Antibody variants against a virion structural protein

The target is a virion structural protein from unclassified Caudoviricetes, possibly a single domain of it.

Target sequence: MSWILATIVSTGAIGELPVVKEEEVSVSSIEVCRAIIDQHSSLYTRNNWNISYHRGDNSELHVINTNRTTKIIFVCKEKK

Starting antibody Fv, numbered sequentially along each chain: VH: QVQLQESGPGLVAPSQSLSITCTVSGFPLFFFFINWVRQPPGKGLEWLGMILLKVFIQYNSALKSRLSISKDNSKSQVFLKMNSLHTDDTARYYCARDDDNSMGYWGQGTTLTVSS VL: DIVLTQSPASLSASVGETVTITCRASGNIDNQLAWYQQKQGKSPQLLVYSASNLADGVPSRFSGSGSGTQYSLKINSLQPEDFGSYYCQHSYSFPLTFGGGTKLEIK

Predicted starting complex, target first:
């Protein structure tokens, strides 16, 4: 079984349609995917972004900076 | 030890394109913002843009139409390209690692001269 | 875009004096301000991050302060090695911007 780290970046001013970009990177396991998410979580915390995990297993991270009109979602997905 | 090093062409004619490479070592490029900053001779610092992810790149709005930032994580390299060069683009070009909302590590810079 | 206005643009001072450089932002930057020192012919070096935190290895004679739109860098008891240019920079919003710089000359 292989895994994917999906990254979704949404940018745009309030009241405008957001520009959404996505990328996927193959990873060897869910544990590797979660480790990558945790490293990104640390980066955004140090840079005063608001972070929240959306799954109990740390496989989905939302990062928001309203001053920069940016939301980033990191999601681990199993590739079937 | 964190290191960044810029390399570029040195001298370029007007209307041509610039390509500068930032090679990093001592840290995994994937997890850090990399900024591009330039400084014309005798003048101040100007932010050009930053990259974290292939899908997360930001540019100086005044230069956006001429700039392209990209990277190759496997080579630990970040690339700056600028089209339609003018003599006003003559400057020292730096890459810098951003952490804690600040640029704690800078390369030594590479000088670009745009002259006929 | 948030504009940072530094003052003074240049100043001269003697070794042992205390100087203050200011950085005014055109909008609130919520302490997301850094100060850099650049000596002649060298790359910029981080002095202060988040308005008031000294970077590793920076002498305690440097201090940053301020909030909202008004920020300052203070250098107590100037040393000969403090000669150079100083820049503020905000990271509150995109684009990131630098102040115009302050050239400090030692008399």
């Amino acid at each position: 079984m292989s895994w994917i780290l999906a990254t979704i970046v949404s940018t745009g001013a309030i009241g405008e349609l957001p520009v959404v970009k996505e990328e996927e990177v193959s990873v060897s396991s869910i544990e590797v995917c979660r480790a990558i998410i945790d490293q990104h979580s640390s980066l955004y915390t140090r840079n005063n972004w608001n972070i929240s995990y959306h799954r109990g297993d740390n496989s989905e991270l939302h990062v928001i900076n309203t001053n920069r009109t940016t939301k980033i979602i990191f999601v681990c997905k199993e590739k079937k | 030890q964190v290191q960044l090093q810029e390399s570029g062409p040195g001298l370029v004619a007007p209307s041509q394109s610039l390509s500068i490479t930032c090679t990093v070592s001592g840290f995994p490029l994937f997890f850090f913002f990399i900024n591009w900053v330039r400084q014309p001779p005798g003048k101040g610092l100007e932010w050009l843009g930053m990259i974290l992810l292939k899908v997360f790149i930001q540019y100086n709005s005044a230069l956006k139409s001429r700039l392209s930032i990209s990277k190759d994580n496997s080579k630990s390299q970040v690339f700056l390209k600028m089209n339609s060069l003018h003599t006003d683009d003559t400057a020292r070009y730096y890459c810098a690692r951003d952490d804690d909302n600040s640029m704690g590590y800078w390369g030594q810079g590479t000088t670009l001269t745009v002259s006929s | 875009d948030i504009v940072l206005t530094q003052s003074p643009a240049s100043l001269s001072a003697s070794v042992g004096e205390t100087v203050t450089i200011t950085c005014r932002a055109s909008g609130n930057i919520d302490n997301q301000l850094a100060w850099y020192q650049q000596k002649q012919g060298k790359s910029p070096q981080l002095l202060v991050y988040s308005a008031s935190n000294l970077a590793d290895g920076v002498p305690s004679r440097f201090s940053g302060s301020g909030s909202g739109t008004q920020y300052s860098l203070k250098i107590n008891s100037l040393q000969p090695e403090d000669f150079g240019s100083y820049y503020c920079q905000h990271s509150y919003s995109f684009p990131l911007t630098f102040g115009g710089g302050t050239k400090l000359e030692i008399k």

All structures and binding effects described here come from computer prediction, not from experiments.

1. The first mutation is heavy-chain Val55→Ile, in CDR-H2. The valine lies against target strand residues Val9, Lys21 and Glu23, and makes a backbone hydrogen bond to Glu23. Predicted affinity rises, and this becomes the best design so far. Isoleucine loses the hydrogen bond but extends its contacts to target Thr7 and Glu22. Its extra carbon probably covers more of the strand surface while preserving valine's branched shape.

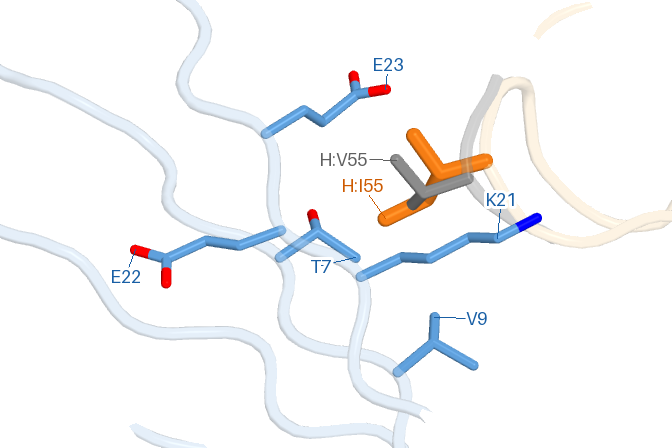
Heavy-chain Val55→Ile beside target Thr7, Val9, Lys21, Glu22 and Glu23, with the old side chain gray, the new one orange and target residues blue. The close-ups each come from a single predicted structure, whose polar contacts are dashed; the text goes by what most predictions agree on, which may be fewer bonds.

2. Heavy-chain Asp99→Glu / light-chain Tyr92→Phe alters both CDR3 loops. The aspartate forms a salt bridge with target Arg46, and the tyrosine rests on target Asn67 and hydrogen-bonds to it. The pair is predicted to be strongly deleterious. No reliable binding arrangement emerges, so new contacts cannot be read. Either the longer acid or the missing hydroxyl could be responsible.

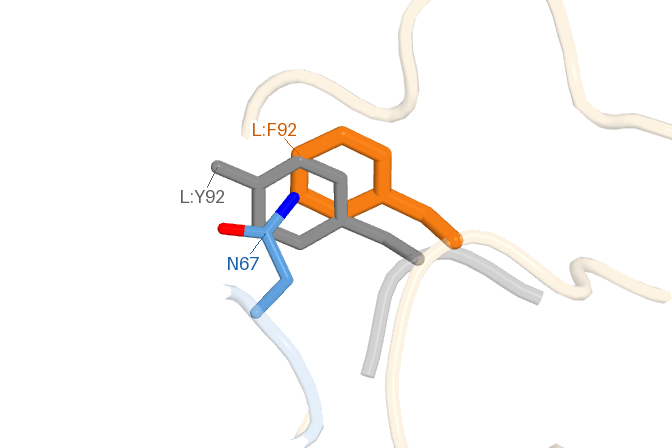
Light-chain Tyr92→Phe near target Asn67.

3. Light-chain Phe94→Tyr adds a hydroxyl to a CDR-L3 ring that lies against target Arg68. Predicted affinity falls sharply, and the model cannot place the antibody with confidence. This mutation acts alone, so the inference is fairly direct: the site may lack room, or a polar partner, for the hydroxyl.

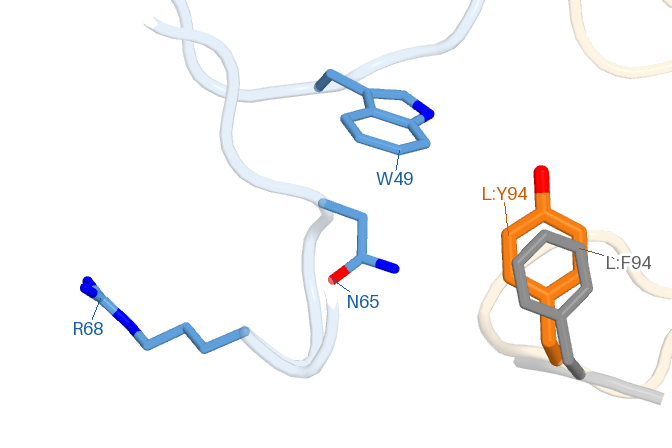
Light-chain Phe94→Tyr with target Trp49, Asn65 and Arg68.

4. In heavy-chain Asp99→Pro / light-chain Ser93→Ala, the residues replaced are the salt-bridge partner of target Arg46 and a serine touching target Asn67. The predicted effect is very deleterious. Proline makes only a backbone hydrogen bond to Arg46, and alanine has no consistent contact. Light-chain Ser91 and Tyr92 lose their hydrogen bonds to the target, and heavy-chain Phe33 leaves target Tyr44. Removing the charge and constraining the loop may both contribute, although the alanine cannot be excluded.

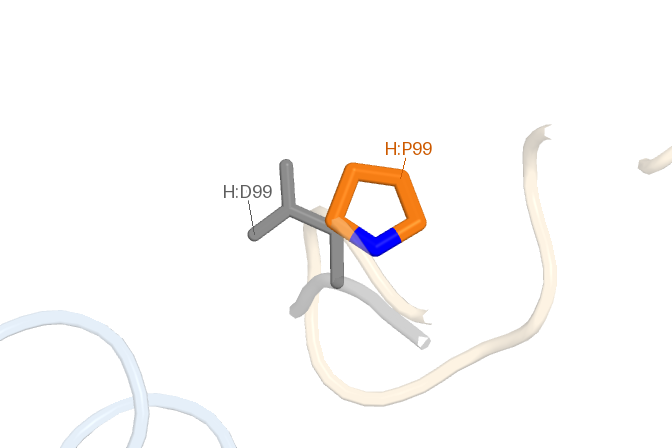
Heavy-chain Asp99→Pro, with the old binder overlaid on the new pose and no target residue near enough to draw.

5. Heavy-chain Asp98→Glu / Asp100→Tyr changes two CDR-H3 aspartates. Asp98 only grazes target Asn47, and Asp100 has slight contact with target Arg46 and Asn47. The combination is predicted to be beneficial and is carried forward. Glu98 forms a salt bridge with target Arg68, while Tyr100 lies against Arg46 and makes a backbone hydrogen bond to Asn47. Heavy-chain Asp99 also settles against Arg46, though heavy-chain Phe33 loses target Tyr44. Glutamate's longer reach and tyrosine's broad face both plausibly suit these arginines, but their shares cannot be separated.

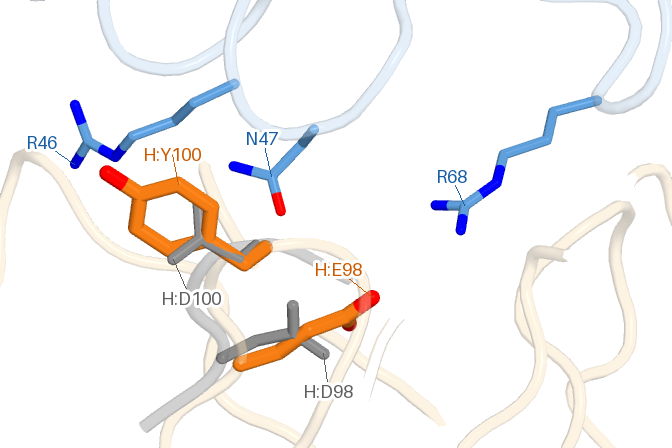
Heavy-chain Asp98→Glu / Asp100→Tyr with target Arg46, Asn47 and Arg68.

6. Next comes heavy-chain Phe56→Trp / light-chain Ser91→Glu. The phenylalanine, in CDR-H2, sits among target Val9, Trp49, Thr70 and Ile72, and the serine has a backbone hydrogen bond to target Arg68. Predicted affinity drops steeply. Both replacements keep those contacts, and heavy-chain Phe33 regains target Tyr44, but heavy-chain Asp99 loses a hydrogen bond to target Asn47. The contacts explain little of so large a fall, though a bulky ring or a poorly accommodated charge might.

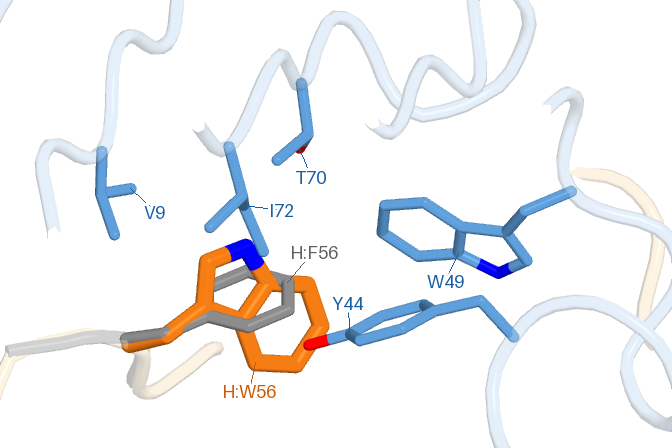
Heavy-chain Phe56→Trp among target Val9, Tyr44, Trp49, Thr70 and Ile72.

7. Heavy-chain Phe30→Tyr / Glu98→Leu modifies a CDR-H1 ring that contacts target His40 and the acid paired with target Arg68. This variant is predicted to be highly deleterious, and its docking is too uncertain to interpret. Leucine cannot form a salt bridge, which makes it a plausible cause, but this pair alone cannot assign the loss.

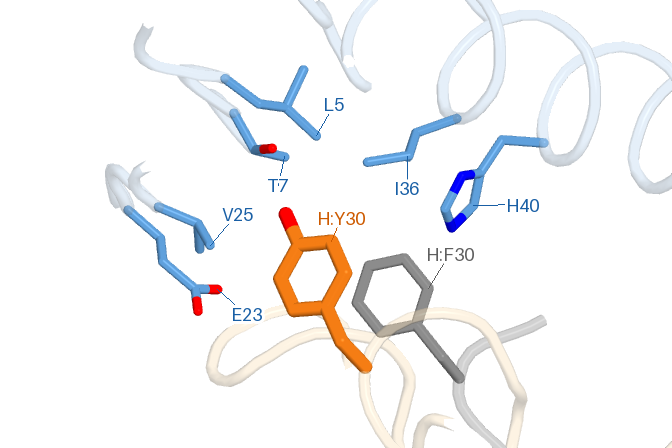
Heavy-chain Phe30→Tyr with target Leu5, Thr7, Glu23, Val25, Ile36 and His40.

8. Heavy-chain Phe32→Tyr / light-chain Gln32→Tyr puts a tyrosine in each CDR1 loop. The phenylalanine just brushes target Arg46, and the glutamine lies against target Asn48. Predicted affinity rises, so both mutations join the best design so far. Each tyrosine keeps its predecessor's contact, while heavy-chain Phe33 loses target Asn47 and light-chain Ser93 loses target Asn67. These contacts do not account for the gain. A broader surface against Asn48 or better-supported loops are possibilities.

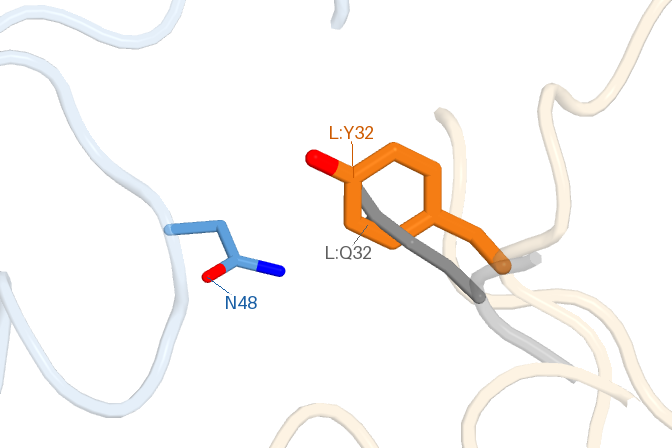
Light-chain Gln32→Tyr beside target Asn48.

9. The variant heavy-chain Lys54→Gly / light-chain Ser91→Asp replaces a CDR-H2 lysine in marginal contact with target Glu23 and the serine that hydrogen-bonds through backbone to target Arg68. A large fall in affinity is predicted, with no dependable model of the complex. Glycine may loosen CDR-H2, or an acid may be unwelcome at light-chain position 91, as variant 6 also allows.

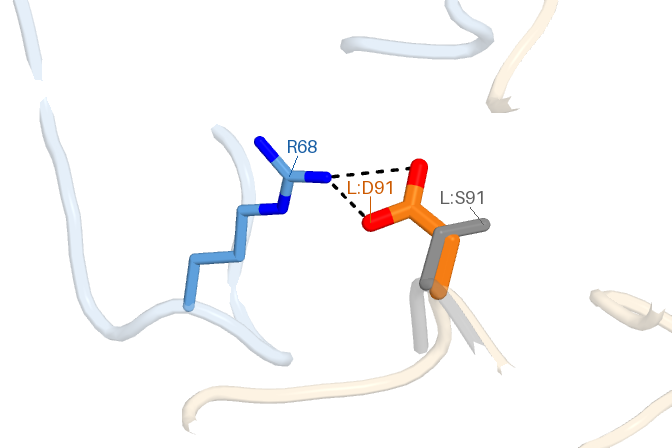
Light-chain Ser91→Asp near target Arg68.

10. Heavy-chain Phe30→Asn / light-chain Leu96→Tyr changes two lightly engaged residues. The phenylalanine now only skims target Ile36 and His40, and the CDR-L3 leucine skims target Arg68. The pair is predicted to be neutral and is not kept. Asn30 stays faintly in touch with His40, and heavy-chain Phe33 regains target Asn47. Tyr96 lies against Arg68 and hydrogen-bonds to it, but heavy-chain Glu98 loses its salt bridge there. One partner for the arginine seems to be traded for another.

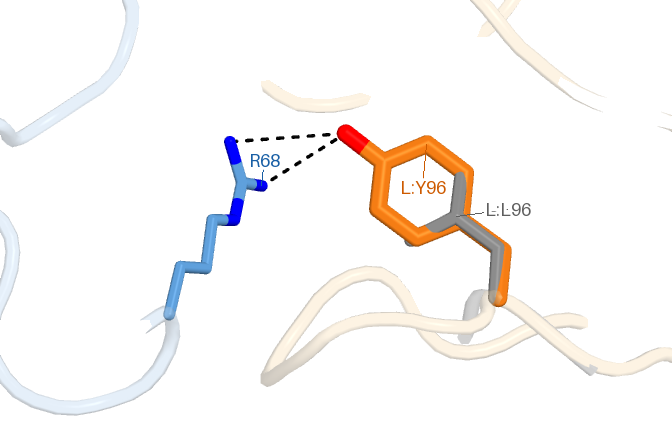
Light-chain Leu96→Tyr beside target Arg68.

11. Heavy-chain Lys54→Arg / Asp99→Glu preserves both charges. The lysine hardly reaches target Glu23, while the aspartate has its salt bridge to target Arg46 and a hydrogen bond to target Asn47. Predicted affinity falls. Arg54 gains a salt bridge to Glu23, heavy-chain Phe30 closes on target His40, and Glu99 still pairs with Arg46, but the bond to Asn47 disappears. The shorter aspartate may be better placed to serve both neighbors, although the arginine's effect is not isolated.

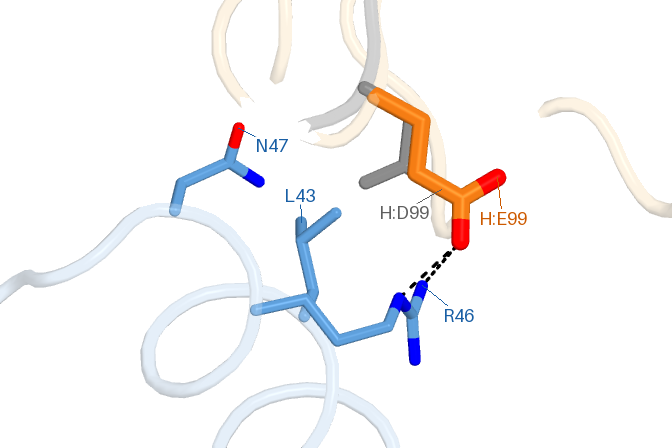
Heavy-chain Asp99→Glu with target Leu43, Arg46 and Asn47.

12. Consider heavy-chain Asn101→Asp / light-chain Phe94→Tyr. The CDR-H3 asparagine sits against target Asn47, with hydrogen bonds involving the backbone of each residue, and the phenylalanine contacts target Arg68. The result is predicted to be severely deleterious, and no trustworthy pose is found. Tyr94 did this alone in variant 3, so little can be concluded about Asp101, even though it lacks asparagine's side-chain hydrogen-bond donor.

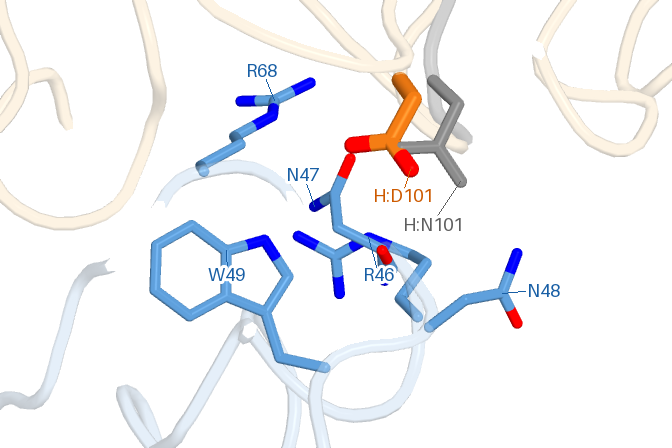
Heavy-chain Asn101→Asp with target Arg46, Asn47, Asn48, Trp49 and Arg68.

13. Heavy-chain Phe30→Tyr is now made by itself, at a position in slight contact with target Ile36 and His40. Predicted affinity is essentially unchanged, and the best design so far stands. The tyrosine rests on His40 and hydrogen-bonds to it, perhaps merely replacing bonds to water. Its tolerance here points to Glu98→Leu as the likelier problem in variant 7, though the background differs slightly.

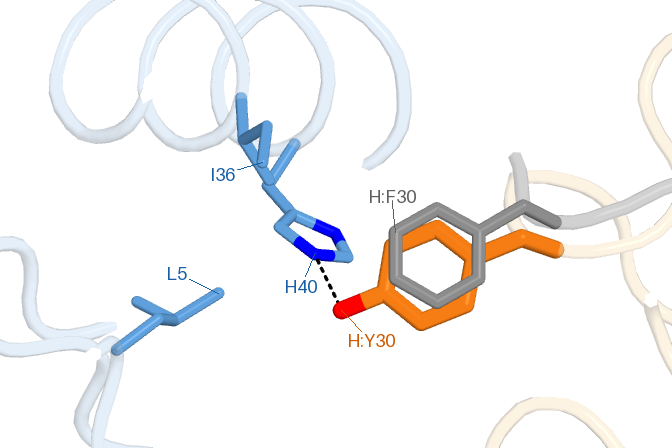
Heavy-chain Phe30→Tyr with target Leu5, Ile36 and His40.

14. Heavy-chain Lys54→Glu / light-chain Tyr92→Thr reverses a charge that lightly touches target Glu23 and shortens the residue that contacts and hydrogen-bonds to target Asn67. Predicted affinity falls greatly, and the antibody's placement becomes uncertain. Glutamate could repel Glu23, and threonine may be too short to engage Asn67. Either could suffice.

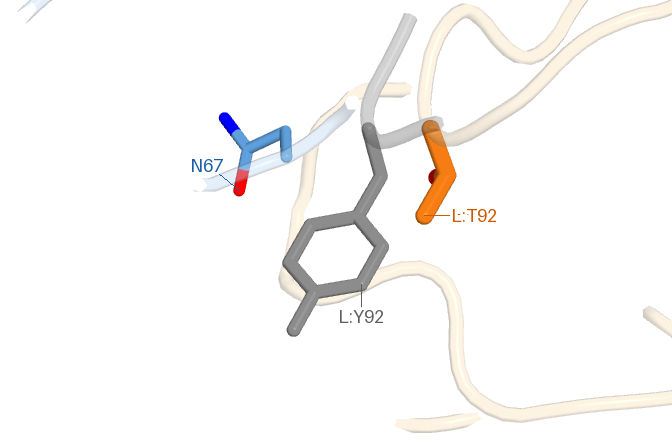
Light-chain Tyr92→Thr near target Asn67.

15. In heavy-chain Tyr32→Ile / Asp99→Ile, the tyrosine starts in glancing contact with target Arg46, and the aspartate bonds to both Arg46 and target Asn47. This change is predicted to be strongly deleterious. Ile32 remains marginal, and Ile99 makes no lasting contact. Hydrogen bonds from heavy-chain Tyr100 to Asn47 and from light-chain Tyr92 to target Asn67 also vanish. Losing the acid probably unsettles this polar network, though the missing ring may contribute.

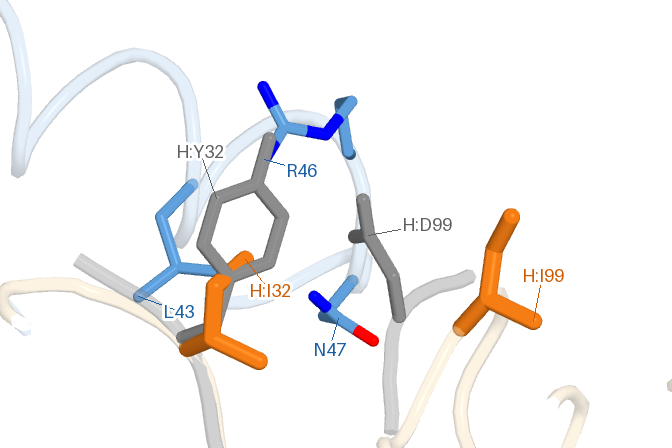
Heavy-chain Tyr32→Ile / Asp99→Ile with target Leu43, Arg46 and Asn47.

16. Heavy-chain Phe31→Gln / Asp99→Glu replaces a CDR-H1 ring lying on target helix residues Ile36, Gln39 and His40, along with the aspartate that holds target Arg46 and Asn47. Predicted affinity falls a long way. Gln31 only grazes target Gln39 and Leu43, while Glu99 again keeps Arg46 and loses Asn47. The fall exceeds that of variant 11, which shares Glu99, suggesting that a flexible polar side chain substitutes poorly for the ring on this helix.

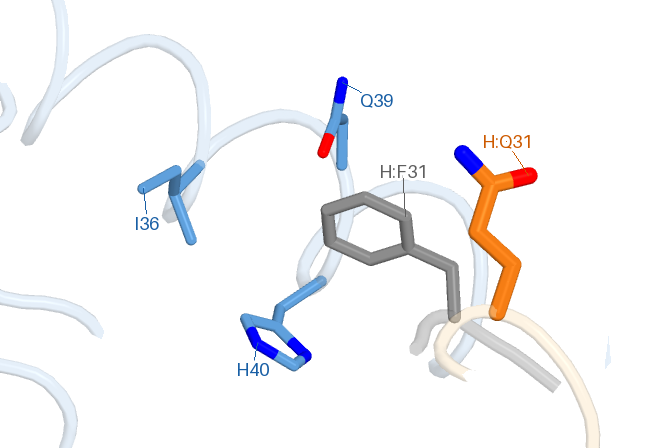
Heavy-chain Phe31→Gln with target Ile36, Gln39 and His40.

17. Heavy-chain Asp99→Glu / Tyr100→Arg changes adjacent residues that each engage target Arg46 and Asn47, the tyrosine through side-chain packing and a backbone hydrogen bond respectively. The prediction is a heavily deleterious effect. Glu99 retains only the salt bridge, and Arg100 only the backbone bond, although heavy-chain Phe30 gains contact with target His40. Putting a positive charge in place of the ring beside Arg46 probably adds to any cost of Glu99.

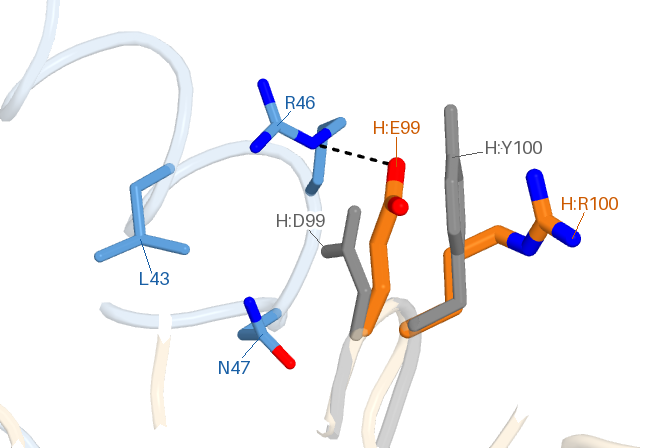
Heavy-chain Asp99→Glu / Tyr100→Arg with target Leu43, Arg46 and Asn47.

18. Heavy-chain Phe56→Tyr / light-chain Ser91→Asp revisits the ring among target Val9, Trp49, Thr70 and Ile72, and the serine with a backbone bond to target Arg68. Predicted affinity falls sharply. Yet Tyr56 keeps its neighbors and adds a hydrogen bond to Thr70, Asp91 forms a salt bridge with Arg68, and heavy-chain Phe30 and Phe33 gain contacts. Light-chain Tyr92, however, loses its hydrogen bond to target Asn67. Every variant with an acid at light-chain position 91 fares badly, so that charge may disturb CDR-L3, but it is never tested alone.

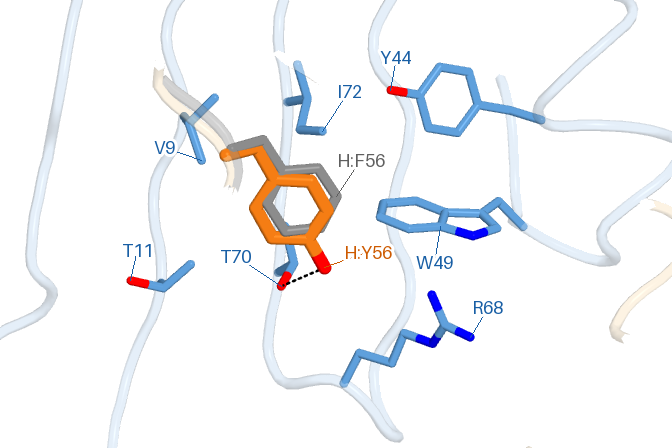
Heavy-chain Phe56→Tyr with target Val9, Thr11, Tyr44, Trp49, Arg68, Thr70 and Ile72.

The best design overall is variant 8, which carries heavy-chain Phe32→Tyr / Val55→Ile / Asp98→Glu / Asp100→Tyr and light-chain Gln32→Tyr. Its interface is modelled with confidence, and its predicted affinity is far above that of the starting design.

Final sequence: VH: QVQLQESGPGLVAPSQSLSITCTVSGFPLFFYFINWVRQPPGKGLEWLGMILLKIFIQYNSALKSRLSISKDNSKSQVFLKMNSLHTDDTARYYCAREDYNSMGYWGQGTTLTVSS VL: DIVLTQSPASLSASVGETVTITCRASGNIDNYLAWYQQKQGKSPQLLVYSASNLADGVPSRFSGSGSGTQYSLKINSLQPEDFGSYYCQHSYSFPLTFGGGTKLEIK

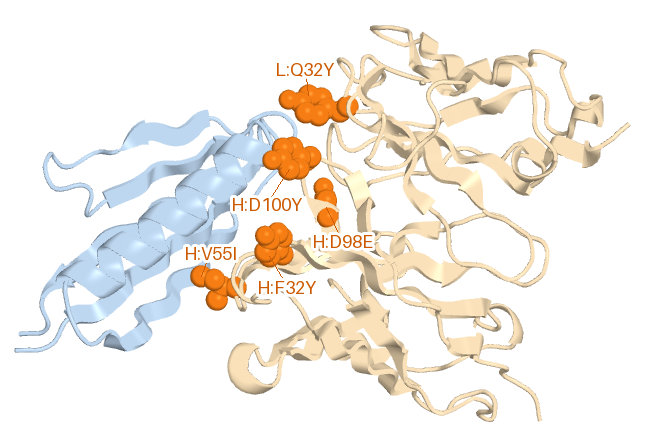
The final complex, with the target pale blue, the binder pale orange and side chains that differ from the start as orange spheres.

On the target's strands and helix, the predictions favor hydrophobic cover. Heavy-chain Ile55 spans target Thr7, Val9 and Lys21 to Glu23, and is the only improvement traced to a single mutation. Heavy-chain Phe56 sits among target Val9, Trp49, Thr70 and Ile72, with heavy-chain Leu53 on Ile72 and Phe74. Along the target helix, heavy-chain Phe31 covers Ile36, Gln39 and His40, while heavy-chain Phe33 and Leu52 meet Leu43. Heavy-chain position 30 appears tolerant.

Around the target's arginines and asparagines, the predictions favor acids of the right length beside aromatic rings. Target Arg46 takes heavy-chain Asp99 and Tyr100, which join heavy-chain Asn101 in hydrogen-bonding to target Asn47. Target Arg68 takes heavy-chain Glu98 and light-chain Ser91 and Phe94. Light-chain Tyr32 and Tyr92 meet target Asn48 and Asn67 respectively.

The clearest thing to avoid is tyrosine at light-chain position 94. On the weaker evidence of paired mutations, the predictions also disfavor replacing heavy-chain Phe31, Lys54, Phe56, Asp99 or Tyr100, or light-chain Tyr92, as well as leucine at heavy-chain position 98 and an acid at light-chain position 91. An added hydrogen bond or salt bridge does not by itself raise predicted affinity, especially when an existing one is lost.